# Fitting a nanobody to the helices of a TetR family regulator

How does a small protein grip a surface that is greasy in one place and charged right beside it? Nonpolar side chains favor burial, while polar ones need partners to replace the water they lose. That was the problem posed by our target, a TetR family transcriptional regulator from Burkholderiaceae.

The target sequence: MKTYNPESAPEPEAWLELDEQERIVLVEAWHRAAHIKLPNVTAHAAFHTIVENQIALNLEPVVRAMHRLTTAGLTRHDAIHAIASVVAEHVFDVLNTGKRDDTDASQARYLAAVERLTAATWRESGD

The starting binder, a nanobody: DVQLVESGGGLVQPGGSLRLSCAASESLSINDLLAWYRQGPGEQRELVAVIIGRTFPLYADSVKGRFTISRDNAKNMVYLLMSNLRPEDTAVYYCNRMWGSPWGQGTQVTVSS

All structures and changes in binding here came from computation, and none from experiment. Residues are numbered sequentially along each chain, without an antibody numbering scheme.

At the start, the binder's CDR1 lay near the target's acidic E20. CDR2 covered a nonpolar patch around target F47 and I50 and reached Q21, while CDR3 met the helices bearing H90 and Y110. Each round mutated the current lead, initially this design, and was compared with it.

## 1. L33F/V50R

In the binder, L33 of CDR1 rested on target I50, and V50 of CDR2 grazed target V91 and L95. With L33F/V50R, predicted binding was sharply reduced. No reliable pose emerged, and the starting design stayed. An added ring and a charge among nonpolar groups could each have been disruptive.

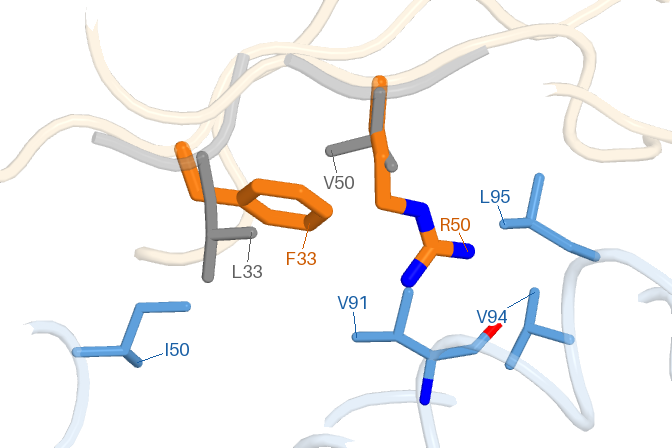
L33F/V50R laid onto the earlier pose near target I50, V91 and L95, with old side chains gray, new ones orange and target residues blue. In every panel, a dashed line is a polar contact in that particular model; the discussion ignores those that don't recur across predictions.

## 2. I52G/F56L

Both mutations fell in CDR2, where I52 covered target A46, F47 and I50, and F56 covered A43, A46 and F47. The variant came out far behind in the prediction, without a dependable pose. Deleting one side chain and shrinking its neighbor probably left this patch poorly filled.

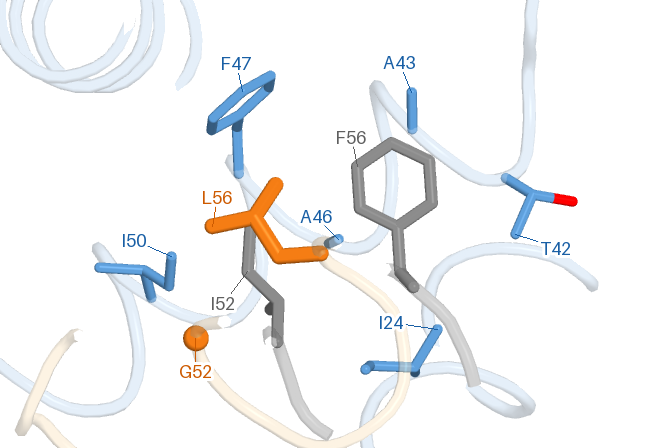
I52G/F56L beside target A43, A46, F47 and I50.

## 3. D32H/T55H

Binder D32 lay against target E20 and hydrogen-bonded to N53, while binder T55 touched and hydrogen-bonded to target Q21. Predicted binding fell steeply with the histidines, and the complex could not be modelled with confidence. Rings may have been too bulky for one or both of these polar sites.

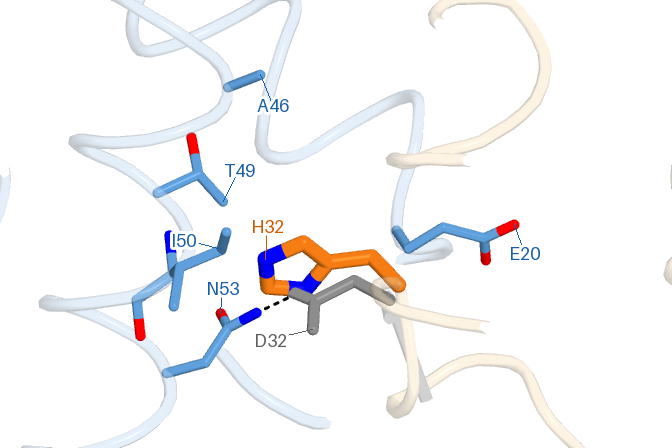
D32H near target E20, I50 and N53.

## 4. D32Y/R97Q

Next, binder D32, beside target E20 and N53, became tyrosine, and CDR3's R97, which only brushed target T103, became glutamine. The pair finished far behind in the prediction, its pose uncertain. The shared feature with round 3 was a ring at position 32, making crowding there a plausible cause.

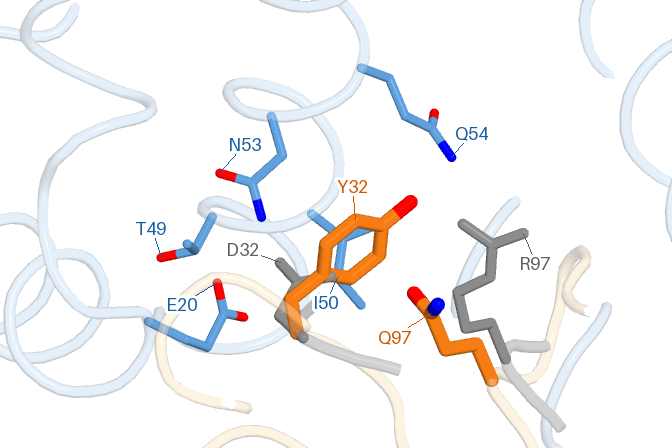
D32Y/R97Q, with target E20, I50 and N53.

## 5. F56Y/L58A

Binder F56 sat on the patch around target F47, and L58 leaned on target F92 and L95. Predicted binding was greatly reduced, and no convincing pose remained. Tyrosine preserved the ring, whereas alanine removed most of a nonpolar side chain, so I suspected L58A, though it was not tested alone.

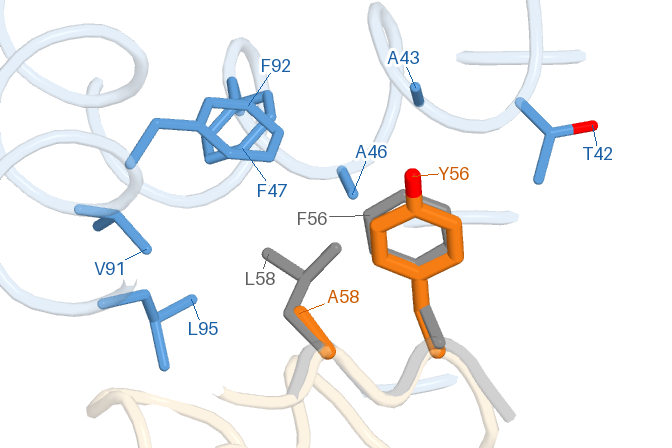
F56Y/L58A laid onto the earlier pose near target F47, F92 and L95.

## 6. R54Q/G100T

In CDR2, R54 formed a salt bridge with target D19 and held Q21 through packing and a backbone hydrogen bond. CDR3's G100 hardly reached target T103. This variant also landed far behind in the prediction, with no trustworthy pose. The contacts did not settle why, although replacing glycine might have strained CDR3.

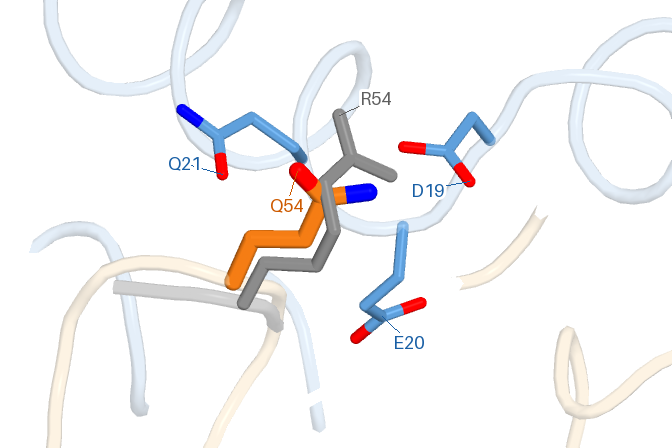
R54Q beside target D19, E20 and Q21.

## 7. R54E/M98F

Here binder R54, the partner of target D19, had its charge reversed, and CDR3's M98, resting on target V91, became phenylalanine. Predicted binding was greatly improved, and this became the current lead.

Binder F98 now spanned target H90, V91 and V94. Binder E54 gave up the salt bridge but kept the backbone hydrogen bond to Q21, and binder S29 gained a backbone hydrogen bond to target R23. The broad ring probably buried more surface than methionine had, though the credit belonged to the pair. The salt bridge was evidently dispensable in this setting.

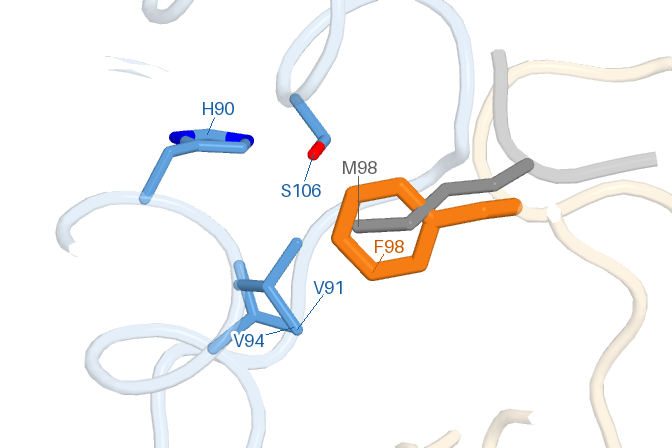
M98F against target H90, V91 and V94.

## 8. N31E/R97Q

These binder residues were peripheral: N31 skimmed target E20, and R97 skimmed T103. The variant came out ahead in the prediction, and both mutations were carried forward.

Binder E31 still only skimmed E20, and Q97 had no lasting contact. Around them, binder S29 gained a hydrogen bond to target D19 while N73 lost one, the backbone bond to target R23 passed from S29 to I30, and D32 settled against target E20. The benefit may have come indirectly, through a resettled CDR1. Accepting R97Q here also pointed to D32Y as the trouble in round 4.

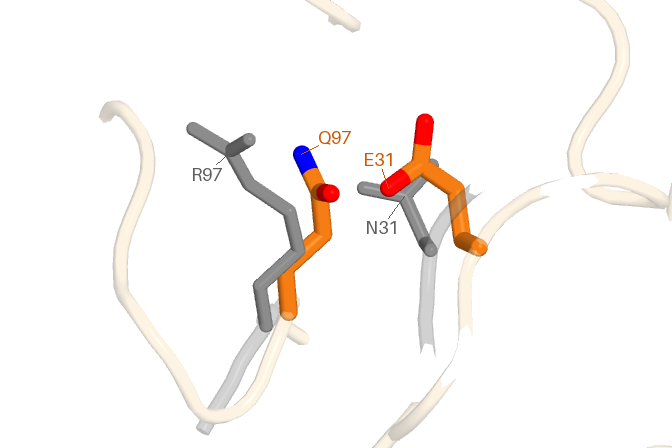
N31E/R97Q, with no target residue close enough to be drawn.

## 9. V50L/I52V

This round enlarged binder V50, at the fringe of target V91 and L95, and shortened binder I52, on target A46, F47 and I50. Predicted binding was reduced, so the current lead stood. Binder L50 did pack against V91 and L95, but V52 no longer reached F47. As in round 2, a smaller residue at 52 accompanied a setback, suggesting that isoleucine's reach mattered.

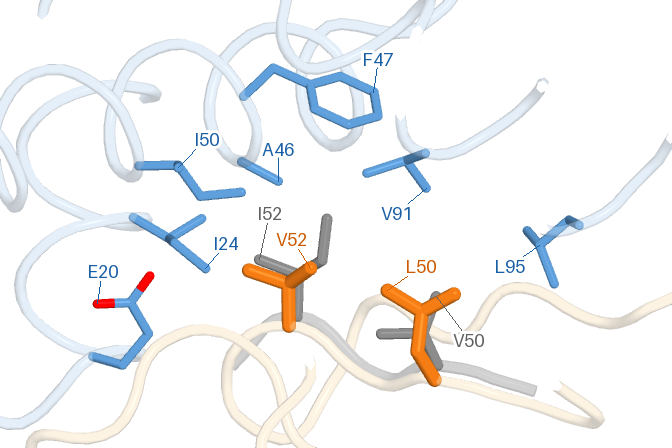
V50L/I52V among target A46, F47, I50, V91 and L95.

## 10. I30V/L33I

In CDR1, I30 hydrogen-bonded to target R23 through the backbone, and L33 lay on target I50. These conservative mutations improved predicted binding and gave a new lead. Both contacts survived, while binder D32 lost its hydrogen bond to target N53. The contacts did not explain the gain, though a better-fitting loop was one possibility.

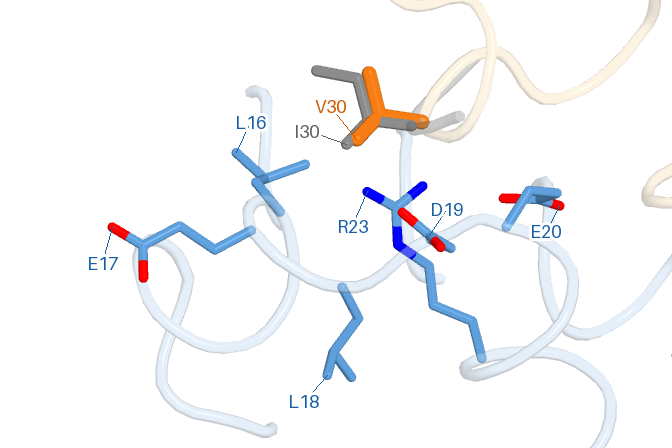
I30V near target L16, E20 and R23.

## 11. T55D/F56Y

Binder T55 packed against target Q21, hydrogen-bonding through both backbone and side chain, and binder F56 covered target T42, A43, A46 and F47. Predicted binding was essentially unchanged, and the current lead was kept. D55 retained hydrogen bonding to Q21, and Y56 covered the same patch except for T42. Tyrosine therefore seemed tolerable at 56, strengthening the case against L58A in round 5.

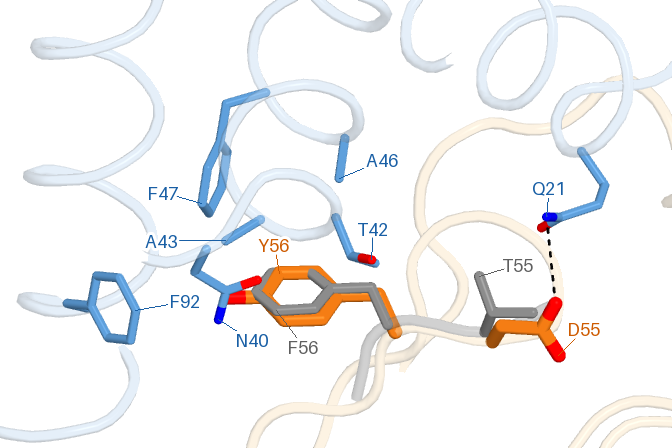
T55D/F56Y beside target Q21, A43, A46 and F47.

## 12. Y59F/W99Y

Binder Y59 made glancing contact with target L95, and CDR3's W99 nestled against target H90, Q107 and Y110. The prediction put this variant far behind.

F59 remained marginal, while Y99 kept tryptophan's partners and added a hydrogen bond to H90. Elsewhere, binder N73 replaced S29 in bonding to target D19, and binder T55 lost its packing and backbone bond with target Q21. The smaller ring may have filled its site less well and shifted the binder, although Y59F could have contributed.

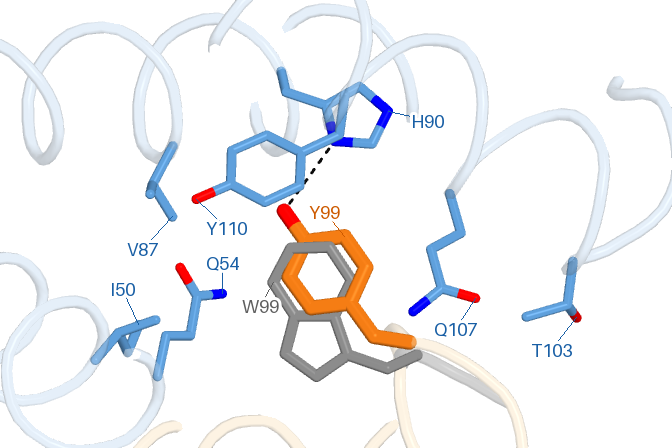
W99Y among target H90, Q107 and Y110.

## 13. L58I/Y59D

In CDR2, L58 rested on target F92 and L95, with Y59 at the edge of L95. The variant drew about level in the prediction and was not adopted. I58 kept both partners, D59 stayed peripheral, and binder V50 and A60 closed onto L95. Position 58 apparently accepted another nonpolar side chain of the same size, and 59 seemed not to need its ring.

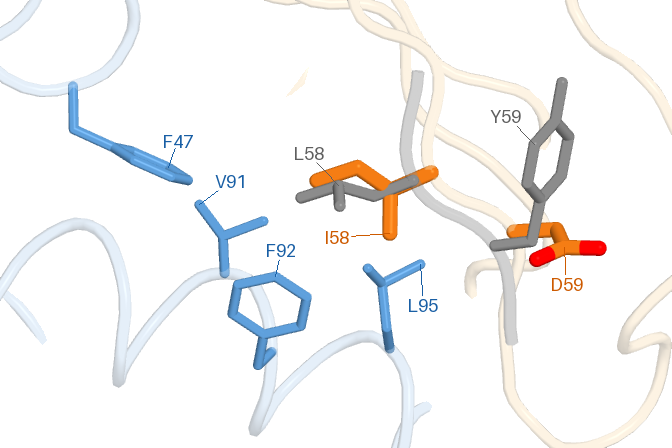
L58I/Y59D near target F92 and L95.

## 14. E54R/T55S

Binder E54 and T55 both packed against and hydrogen-bonded to target Q21. Restoring arginine and trimming threonine to serine reduced predicted binding. R54 kept its Q21 contacts without recovering the salt bridge to target D19. S55 kept its hydrogen bonds but lost its packing, and binder S29 lost its bond to D19. Threonine's missing methyl or the reversed charge could have been responsible.

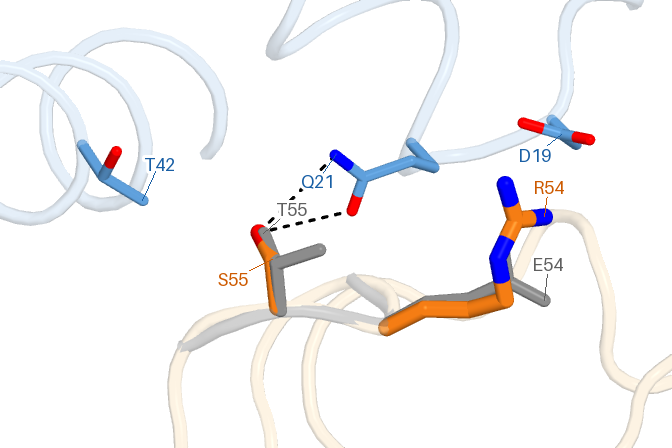
E54R/T55S near target D19 and Q21.

## 15. S29F/F98L

Binder S29 touched and hydrogen-bonded to target D19, and shared a backbone-to-backbone bond with E20. Binder F98 covered target H90, V91 and V94. Predicted binding dropped heavily, leaving no credible pose. Phenylalanine at 29 removed a hydroxyl and added bulk beside an acidic loop, while leucine at 98 offered less surface, and either might have hurt.

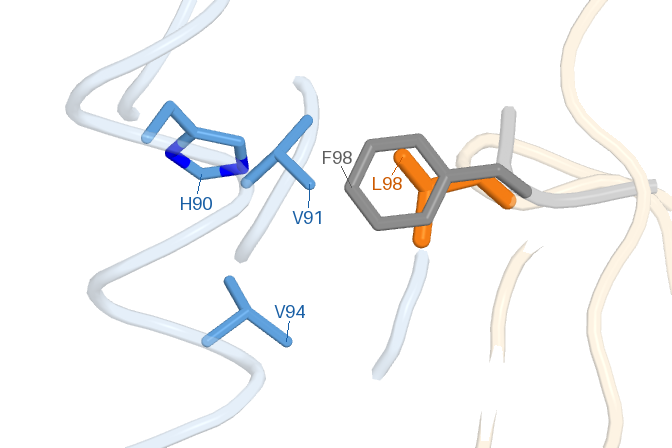
F98L beside target H90, V91 and V94.

## 16. I33L/F56R

Binder I33, on target I50, reverted to leucine, and binder F56, on the patch from target T42 to F47, became arginine. The variant came out far behind in the prediction and could not be placed reliably. Earlier leads had accommodated L33, so the likelier cause was a charge on this largely nonpolar surface.

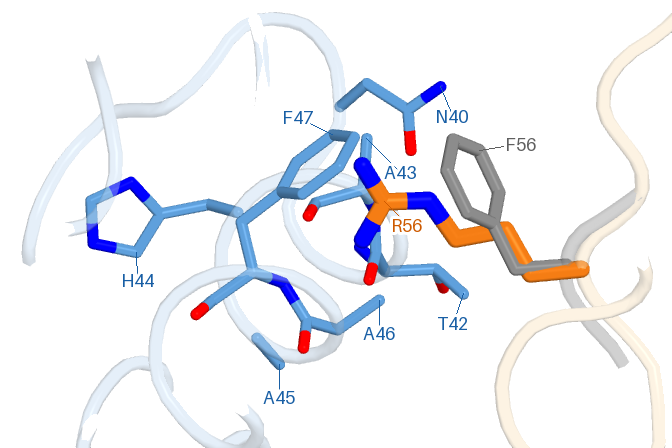
I33L/F56R laid onto the earlier pose, showing F56R near target T42, A43, A46 and F47.

## What this target wants from a binder

The best design was the lead from round 10, carrying I30V/N31E/L33I/R54E/R97Q/M98F. It came out far ahead of the start in the prediction, with a confidently modelled interface.

Its sequence: DVQLVESGGGLVQPGGSLRLSCAASESLSVEDILAWYRQGPGEQRELVAVIIGETFPLYADSVKGRFTISRDNAKNMVYLLMSNLRPEDTAVYYCNQFWGSPWGQGTQVTVSS

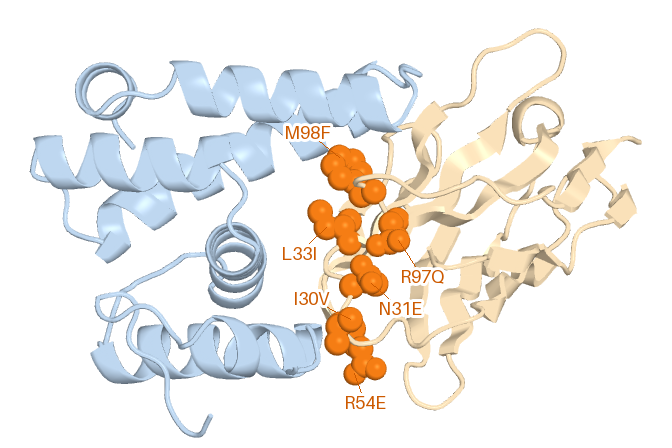
The whole final complex, with the target pale blue, the binder pale orange and side chains that differ from the start as orange spheres.

Mutations came in pairs, so preferences at single positions remain inferences. The predictions favor a well-filled nonpolar center: binder isoleucine at 52 and phenylalanine, or perhaps tyrosine, at 56 over target A46 and F47. They favor an aliphatic residue at binder 33 against target I50, and leucine or isoleucine at 58 against target F92 and L95. In CDR3 they favor large rings, with F98 on target H90, V91 and V94, and W99 on H90, Q107 and Y110. The binder's framework adds L47 on target V94 and L95, Q44 and E46 on R100, and W103 on T103.

At the polar rim, the predictions favor compact binder residues: S29 by target D19, D32 by E20 and T55 by Q21, supported by backbone hydrogen bonds from V30 to target R23 and from E54 to Q21. They argue against rings at binder 29 and 32, arginine at 50 or 56, and smaller side chains at 52, 58, 98 or 99. Above all, they favor preserving the nonpolar fit over holding on to any one salt bridge or hydrogen bond.